# Reading an antibody interface on a DUF86 protein

The target is a DUF86 domain-containing protein from Microbacteriaceae. The antibody Fv studied here addresses a mostly helical surface and an adjoining loop, where charged and hydrophobic side chains lie close together.

Target sequence: MTHEFDRTDALLADIRDLVRHANLITARGREVFFDRADRTQQLAAKAIVIDLQAAVERLPEGYRDRHPEVAWAELQAMRNYLANDYANTDYQIVWNTLVTDFPRLLVQLGIA

Starting Fv: VH: EVQLQQSGTVLARPGTSVKMSCKASGYIFIIYSIHWVKQRPGQGLEWIGSILPYNGKTNYKQKFKGKAKLTAVTSASTAYMEVNSLTNEDSAVYYCTRRDLAGILDYWGQGTLVTVSA VL: DIQMTQTTSSLSASLGDRVTIGCRASQDIRSALNWYQQKPDGAVRLLIYYANRLDSGVPSRFSGSGSGTHFSLTISNLEQEDIGTYFCHQYRSRVLTFGSGTKLEIK

This is the structural model for those sequences.
Amino acid sequence: MTHEFDRTDALLADIRDLVRHANLITARGREVFFDRADRTQQLAAKAIVIDLQAAVERLPEGYRDRHPEVAWAELQAMRNYLANDYANTDYQIVWNTLVTDFPRLLVQLGIA
Amino acid sequence: EVQLQQSGTVLARPGTSVKMSCKASGYIFIIYSIHWVKQRPGQGLEWIGSILPYNGKTNYKQKFKGKAKLTAVTSASTAYMEVNSLTNEDSAVYYCTRRDLAGILDYWGQGTLVTVSA
Amino acid sequence: DIQMTQTTSSLSASLGDRVTIGCRASQDIRSALNWYQQKPDGAVRLLIYYANRLDSGVPSRFSGSGSGTHFSLTISNLEQEDIGTYFCHQYRSRVLTFGSGTKLEIK
């Protein structure tokens, strides 16, 4: 039994599902995301980025070592930024992460 | 919009050092690593190394260890490269570029021309 | 280090032509390959990432193909603005390397 393969597939599926939810947020458009009276989409997007990094951190080290093309350290830095300075989060950067970085990440992980 | 603005042309004498800058805007500077690339006249692109400003961690191509020094000042959103003991072989355009969260060098500065002459 | 080889150093083509630029890796890099355009003034722009994915805002006449060790960039319906030098770039390893470049001139 190869426990690493079972966990890796499950974690990659979790990452795909998180990005699917990020796509729902971006599909609702910038006006909804930046609505000053309703921060729901911003809070959800921030949680998605944090949860994505949590899933990434659970990936076996062997898997991450076989994919040096992925920016593992930068992903961790983003999560740490969001977790430590949430009151001053620049949500334009969060929006750009969802629109640009996440689709590219799925391609790099082979799960697009 | 993501922009990387590099410092201006340097005319330098052999044996001296040069320190050039790469000022970032339009994104969270500390999260994305900055990579440096050398291009000698009429030649291709050669990767020098990288720095992740969040933790200051650097990686260097072996031939540039001890030759180039990468630093970052997070409060100024600026990455720096210092090249020491200049020779004619260091005459080149030097680019900074950013690595996105997926691992792709997606935005490039305009380049800094360094000319080393006696 | 992974060597990236572009055997064609320059080529000349006419407006409207279809050109193909090749790139070979010294070892398997899967699809961890980008294509860059360097304009005559030195400005560098991402065209293609992950061997065949068109970057946002890049004209659809650009396309990439290949995997493993053999890759190509194709420019269909060549335009004057396509003048420049094209580099392949691998990011499969921590030590990043570029091809030597293919200079494209419009005759």

All structures and binding effects described here come from computation, and none has been tested experimentally. Numbering is sequential along each chain. Antibody residues are labelled heavy-chain or light-chain, and all others belong to the target. Each mutant is built on the reference, the best design so far, and its substitutions are kept only if it outranks that design.

## The heavy-chain loops along the helices

The first mutant changes heavy-chain isoleucine 28 to valine and isoleucine 31 to threonine. The former rests on Tyr81 and Ile93, the latter on Met78 and Tyr81. The pair is expected to enhance affinity and becomes the reference. Heavy-chain Val28 adds Met78 to its contacts, heavy-chain Thr31 adds Ala77, and heavy-chain Arg99 gains a salt bridge to Glu74. Smaller branched side chains may let the loop settle closer to the target.

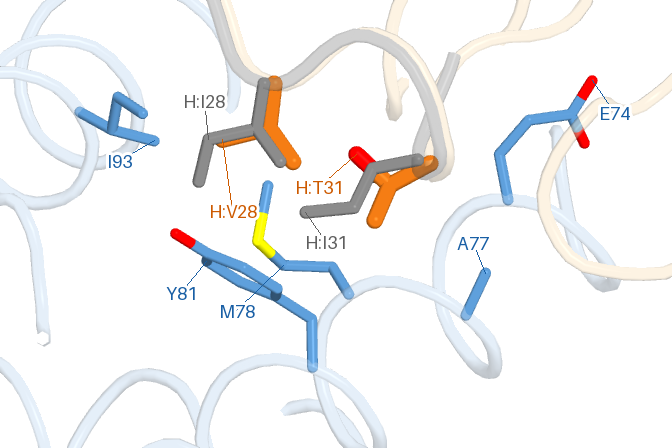
Heavy-chain isoleucine 28 to valine and isoleucine 31 to threonine near Met78, Tyr81 and Ile93, with old side chains gray, new ones orange and target residues blue. Throughout, dashed lines are the polar contacts of just the one model drawn; some don't hold up in repeat predictions, and the text doesn't count them.

Next come heavy-chain leucine 52 to phenylalanine and aspartate 100 to leucine, with light-chain isoleucine 29 to valine and arginine 30 to aspartate. The leucine touches Ala73, while the aspartate pairs with Arg104 but sits near the like-charged Asp101. The light-chain positions make little or no contact. This mutant is predicted to strengthen binding, and all four substitutions carry forward. Heavy-chain Phe52 covers Glu74 and Ala77, and heavy-chain Leu100 lies against Thr100 and Arg104. Added packing and relief of repulsion plausibly outweigh the lost salt bridge.

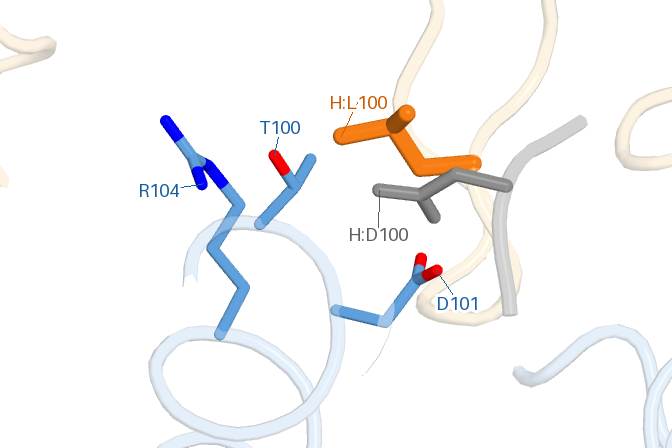
Heavy-chain aspartate 100 to leucine beside Thr100, Asp101 and Arg104.

Heavy-chain threonine 31 to valine and tyrosine 32 to phenylalanine are then combined with light-chain serine 31 to leucine. The threonine now only grazes Met78 and Ile93, the tyrosine hydrogen-bonds to Asp101, and the serine has no stable partner. The combination is predicted to be deleterious. Both new heavy-chain residues pack against Met78, but phenylalanine lacks the hydroxyl that engaged Asp101, which may prefer a polar neighbor.

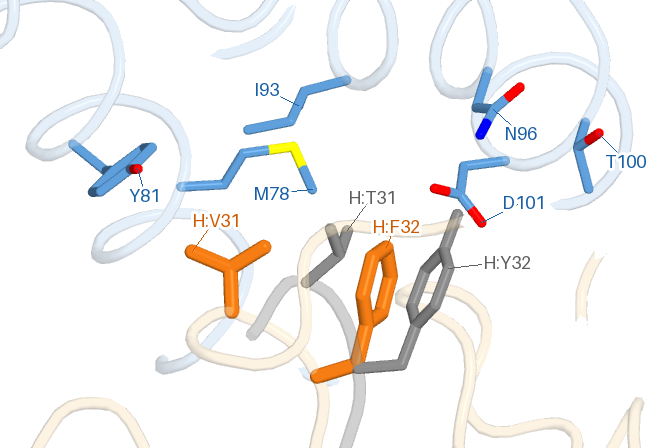
Heavy-chain threonine 31 to valine and tyrosine 32 to phenylalanine near Met78, Tyr81 and Asp101.

## The CDR-H3 tip and its neighbors

One mutant changes heavy-chain alanine 102 to tryptophan, glycine 103 to histidine and isoleucine 104 to tyrosine, plus light-chain tyrosine 91 to threonine. The alanine and isoleucine contact Arg104, the glycine skims Glu69 and Ala71, and the light-chain tyrosine spans Glu69 and Gln108. Both it and the alanine's backbone hydrogen-bond to Gln108. The mutant is expected to reduce affinity sharply, and no reliable bound arrangement emerges. Three consecutive large rings may be too much for this space.

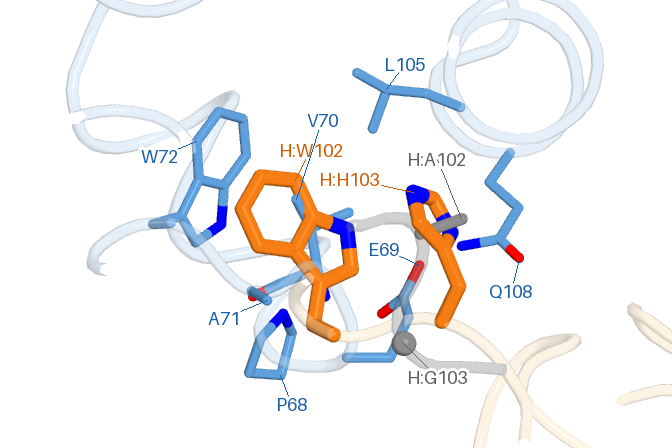
Heavy-chain alanine 102 to tryptophan and glycine 103 to histidine, overlaid on the reference pose near Glu69, Ala71, Leu105 and Gln108.

The following substitutions are all heavy-chain: tyrosine 32 to arginine, tyrosine 54 to aspartate and aspartate 106 to alanine. The first tyrosine hydrogen-bonds to Asp101, the second lies across Ala77, Met78 and Tyr81, and the aspartate has no steady contact. The trio is predicted to be beneficial and becomes the reference. Heavy-chain Arg32 forms a salt bridge with Asp101 and packs against Glu74, while heavy-chain Asp54 merely brushes Ala77. A positive charge beside two acids probably compensates for the lost aromatic packing, though its contribution is not isolated.

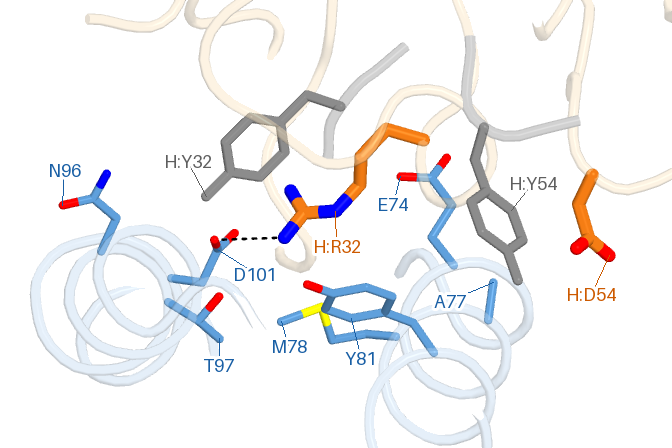
Heavy-chain tyrosine 32 to arginine and tyrosine 54 to aspartate near Glu74, Ala77, Tyr81 and Asp101.

Heavy-chain glycine 26 to proline, leucine 100 to serine and leucine 101 to tyrosine now accompany light-chain tyrosine 49 to phenylalanine. The glycine grazes Ile93, heavy-chain Leu100 touches Thr100, and the light-chain tyrosine meets Arg104. Heavy-chain Leu101 nestles among Glu74, Leu75 and Asp101, with backbone hydrogen bonds to Ala71 and Asp101. The mutant is inferior by the score. Heavy-chain Tyr101 reaches Met78 and light-chain Phe49 reaches Val107, but the backbone bond to Asp101 disappears. The serine also seems too short to replace leucine's packing.

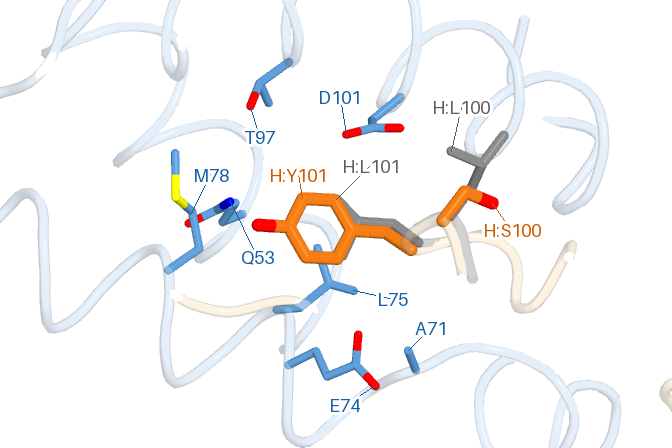
Heavy-chain leucine 100 to serine and leucine 101 to tyrosine near Glu74, Leu75, Met78 and Asp101.

Another mutant pairs heavy-chain leucine 101 to histidine, in that same niche by Leu75, with light-chain tyrosine 91 to phenylalanine, at the contact with Glu69 and Gln108. It is predicted to weaken binding greatly, and its placement on the target is uncertain. A polar ring may suit the leucine's niche poorly, and phenylalanine cannot supply a side-chain hydrogen bond to Gln108.

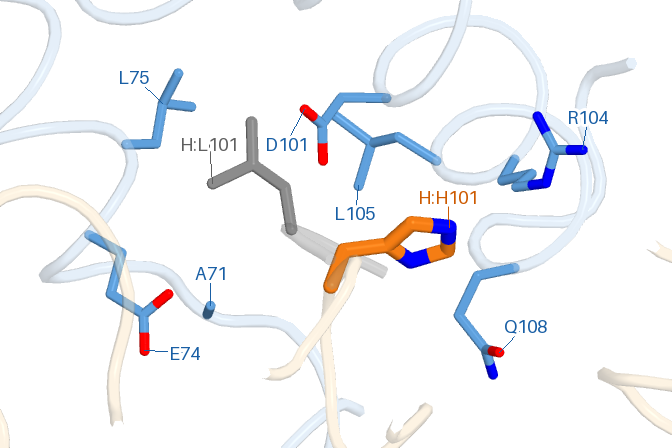
Heavy-chain leucine 101 to histidine, superimposed on the reference pose beside Ala71, Glu74, Leu75 and Asp101.

## CDR-H1 and the acidic patch

Heavy-chain threonine 31 to tyrosine alters a contact with Ala77 and Met78, while light-chain tyrosine 91 to lysine alters the one with Glu69 and Gln108. Together they are expected to reduce affinity. The new tyrosine keeps only Ala77. The lysine still touches Glu69 and hydrogen-bonds to Gln108, but it forms no salt bridge and loses the packing on Gln108. A flexible side chain may cover this surface less well than a ring.

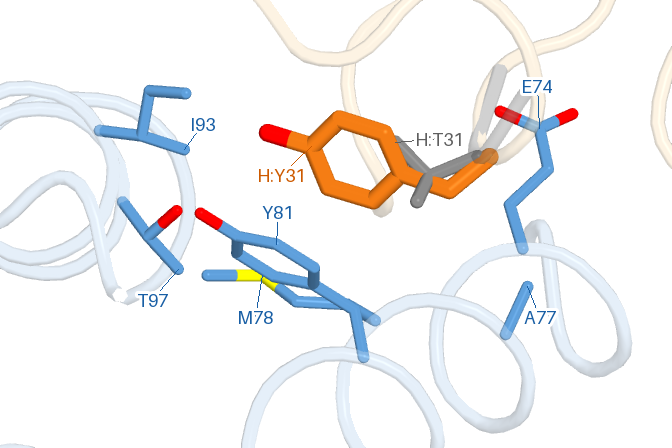
Heavy-chain threonine 31 to tyrosine near Ala77, Met78 and Tyr81.

The next mutant carries heavy-chain threonine 31 to phenylalanine and serine 33 to lysine, with light-chain aspartate 55 to tyrosine. The threonine lies on Ala77 and Met78, the serine hydrogen-bonds to Glu74, and the aspartate pairs with Arg104. The set is predicted to be strongly deleterious, with no dependable complex to inspect. Crowding near Glu74 and removal of the salt bridge are both plausible causes.

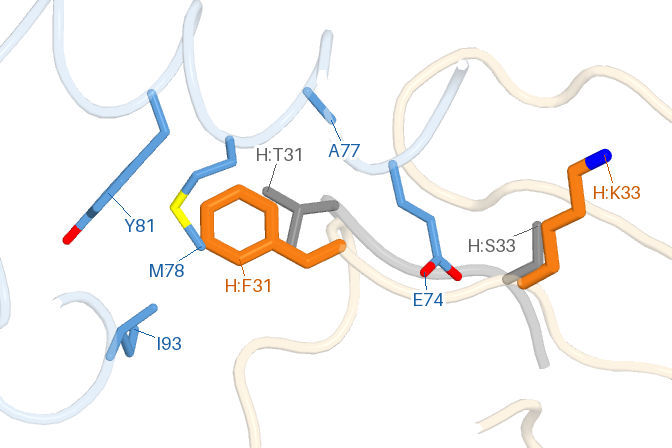
Heavy-chain threonine 31 to phenylalanine and serine 33 to lysine near Glu74, Ala77 and Met78.

Heavy-chain arginine 32 to histidine and arginine 99 to valine replace the salt-bridge partners of Asp101 and Glu74, respectively. The double substitution is predicted to weaken binding. Histidine retains a hydrogen bond to Asp101, while valine hardly reaches Glu74 and leaves Ala71 uncovered. The acidic patch appears to favor long, positively charged side chains.

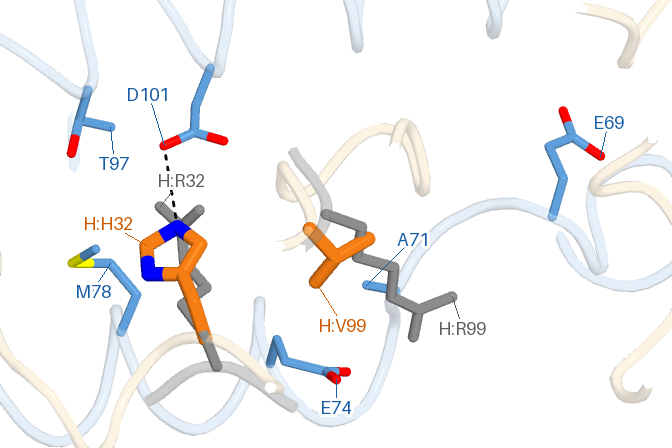
Heavy-chain arginine 32 to histidine and arginine 99 to valine near Ala71, Glu74 and Asp101.

## Where the two chains meet the target

Heavy-chain arginine 99 to methionine and leucine 101 to tyrosine are joined by light-chain alanine 32 to aspartate and arginine 92 to asparagine. The heavy-chain pair surrounds Glu74 and the alanine grazes Gln108. Light-chain Arg92 pairs with Glu69, rests on Pro68 and hydrogen-bonds to the Arg66 backbone. The mutant is far inferior by the score and cannot be placed with confidence. Heavy-chain Tyr101 still allowed a complex earlier, so suspicion falls on removing two positive charges and adding a negative one near an acidic surface.

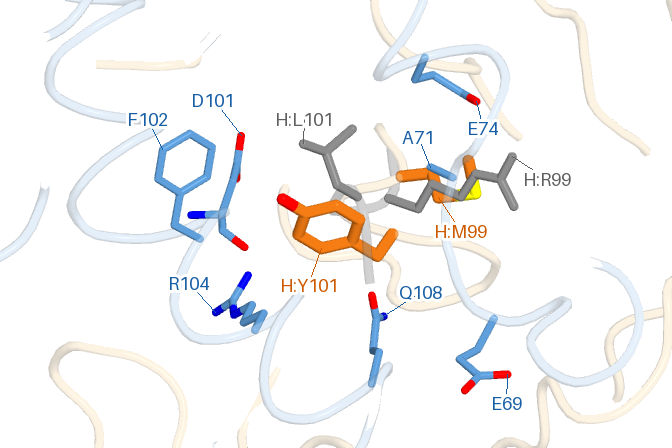
Heavy-chain arginine 99 to methionine and leucine 101 to tyrosine near Glu69, Ala71, Glu74 and Asp101.

Heavy-chain leucine 100 to phenylalanine, at the Thr100 contact, is tested with light-chain serine 56 to asparagine and tyrosine 91 to phenylalanine. The serine skims Arg104, and the tyrosine hydrogen-bonds to Gln108. This mutant is expected to reduce affinity. Heavy-chain Phe100 trades Thr100 for Arg104, and light-chain Phe91 keeps its packing but loses the hydrogen bond, a likely cost. Because light-chain Phe91 permits a complex here, heavy-chain His101 looks the likelier source of the earlier disruption.

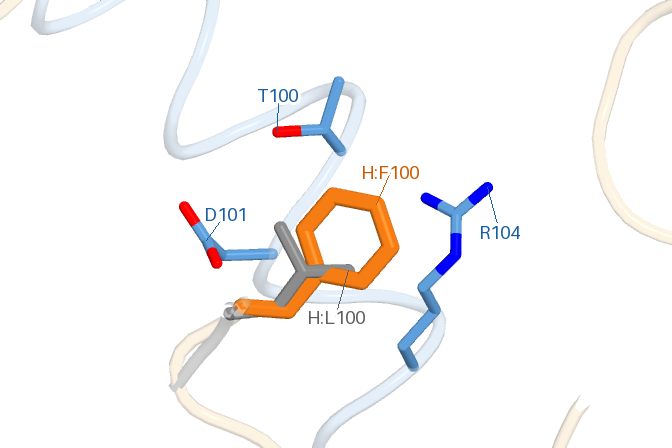
Heavy-chain leucine 100 to phenylalanine beside Thr100, Asp101 and Arg104.

Another set comprises heavy-chain arginine 32 to alanine, alanine 102 to glycine and tyrosine 107 to leucine, plus light-chain arginine 53 to histidine. In that order, the old residues pair with Asp101, pack against Arg104 and Gln108, graze Thr100, and touch Val107. The set is predicted to be deleterious. Histidine preserves the Val107 contact, but the salt bridge is gone and glycine scarcely touches its neighbors. Heavy-chain Leu101 gains packing yet loses its backbone bond to Ala71, suggesting that the loop shifts.

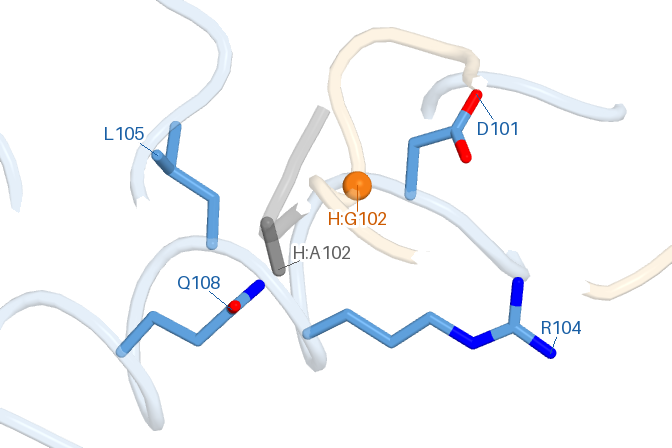
Heavy-chain alanine 102 to glycine near Asp101, Arg104, Leu105 and Gln108.

## Around Glu74 and Asp101

Heavy-chain arginine 32 to tyrosine and phenylalanine 52 to leucine restore two starting residues. The arginine bridges to Asp101, and the phenylalanine covers Ala73, Glu74 and Ala77. The reversion is predicted to weaken binding. Tyrosine packs on Met78 but offers Asp101 a neutral hydrogen bond, and leucine reaches only Ala73. This supports the value of the charge, the broad ring or both.

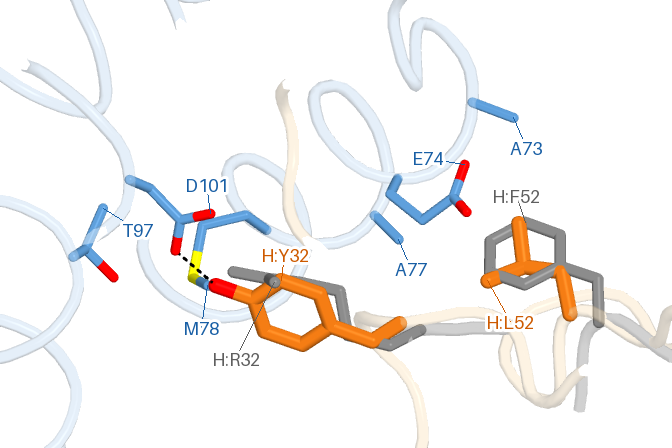
Heavy-chain arginine 32 to tyrosine and phenylalanine 52 to leucine near Ala73, Glu74, Ala77 and Asp101.

Heavy-chain phenylalanine 52 to serine and arginine 99 to asparagine change two residues that pack against Glu74, the arginine also forming a salt bridge. The pair is expected to reduce affinity substantially. Serine makes no lasting contact, and asparagine keeps just a hydrogen bond to Glu74. New polar contacts with Glu69 and Asp65 elsewhere apparently cannot replace the lost packing and charge.

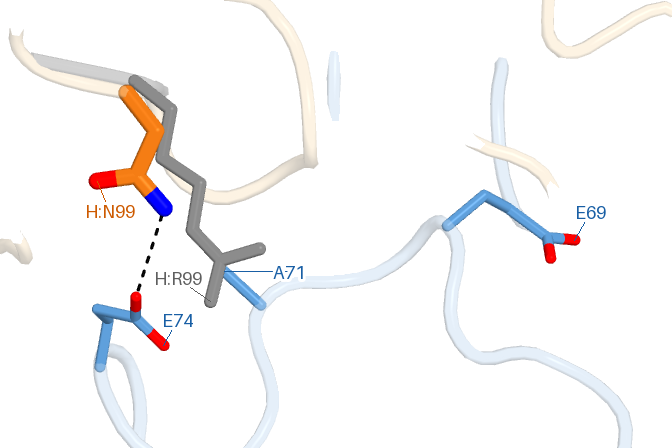
Heavy-chain arginine 99 to asparagine beside Glu69, Ala71 and Glu74.

Heavy-chain leucine 100 to valine comes with light-chain arginine 53 to glutamate, at the contacts with Thr100 and Val107, respectively. The mutant is markedly inferior by the score. Valine loses the Thr100 packing, while glutamate still touches Val107. The charge reversal may be unfavorable against an acidic target, but the contacts do not explain so large a drop.

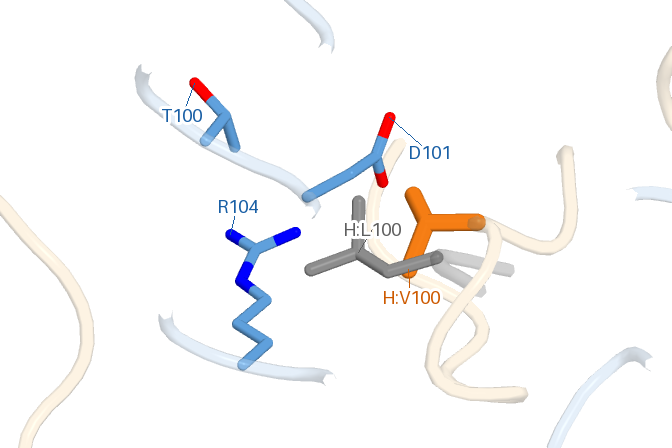
Heavy-chain leucine 100 to valine beside Thr100, Asp101 and Arg104.

Heavy-chain arginine 32 to tyrosine, at the Asp101 salt bridge, is also paired with light-chain tyrosine 91 to lysine, between Glu69 and Gln108. The combination is predicted to weaken binding. Hydrogen bonds to Asp101 and Gln108 survive, but the salt bridge and the light-chain ring's packing do not. Hydrogen bonding alone seems an incomplete replacement.

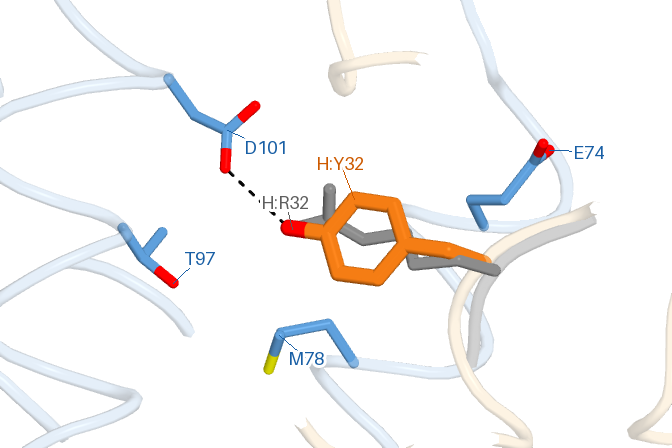
Heavy-chain arginine 32 to tyrosine near Glu74, Met78 and Asp101.

## What this surface asks of a binder

The best design carries heavy-chain Val28, Thr31, Arg32, Phe52, Asp54, Leu100 and Ala106, with light-chain Val29 and Asp30. It has a confidently modeled interface and is predicted to bind far more strongly than the starting Fv.

Best Fv: VH: EVQLQQSGTVLARPGTSVKMSCKASGYVFITRSIHWVKQRPGQGLEWIGSIFPDNGKTNYKQKFKGKAKLTAVTSASTAYMEVNSLTNEDSAVYYCTRRLLAGILAYWGQGTLVTVSA VL: DIQMTQTTSSLSASLGDRVTIGCRASQDVDSALNWYQQKPDGAVRLLIYYANRLDSGVPSRFSGSGSGTHFSLTISNLEQEDIGTYFCHQYRSRVLTFGSGTKLEIK

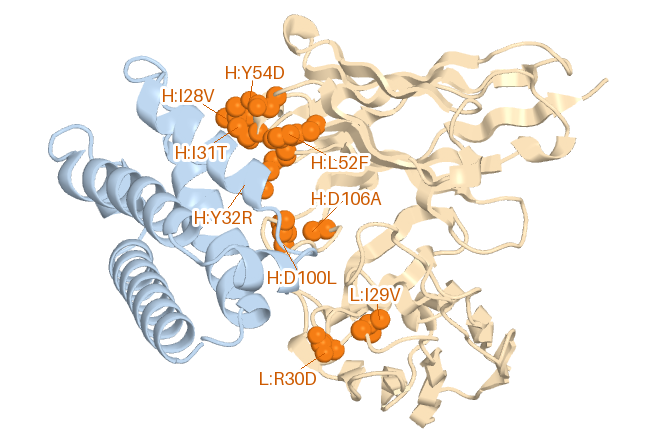
The whole complex, with the target pale blue, the Fv pale orange and side chains that differ from the start shown as orange spheres.

Substitutions always came in groups, so preferences at single positions remain inferences. The predictions favor complementary charges: heavy-chain Arg32 for Asp101, heavy-chain Arg99 for Glu74, light-chain Arg92 for Glu69 and light-chain Asp55 for Arg104.

Around these pairs, they favor side chains of matching size. In the heavy chain, that means compact residues at 28, 31 and 33, an aromatic ring at 52, leucines at 100 and 101, and alanine at 102. In the light chain, Tyr91 gives Gln108 both packing and a hydrogen bond, while Tyr49, Tyr50 and Arg53 cover the helix bearing Arg104 and Val107.

The models argue against stripping positive charge from the acidic patch, placing an acid near Asp101, shortening heavy-chain Leu100, or crowding CDR-H1 and the CDR-H3 tip with additional rings.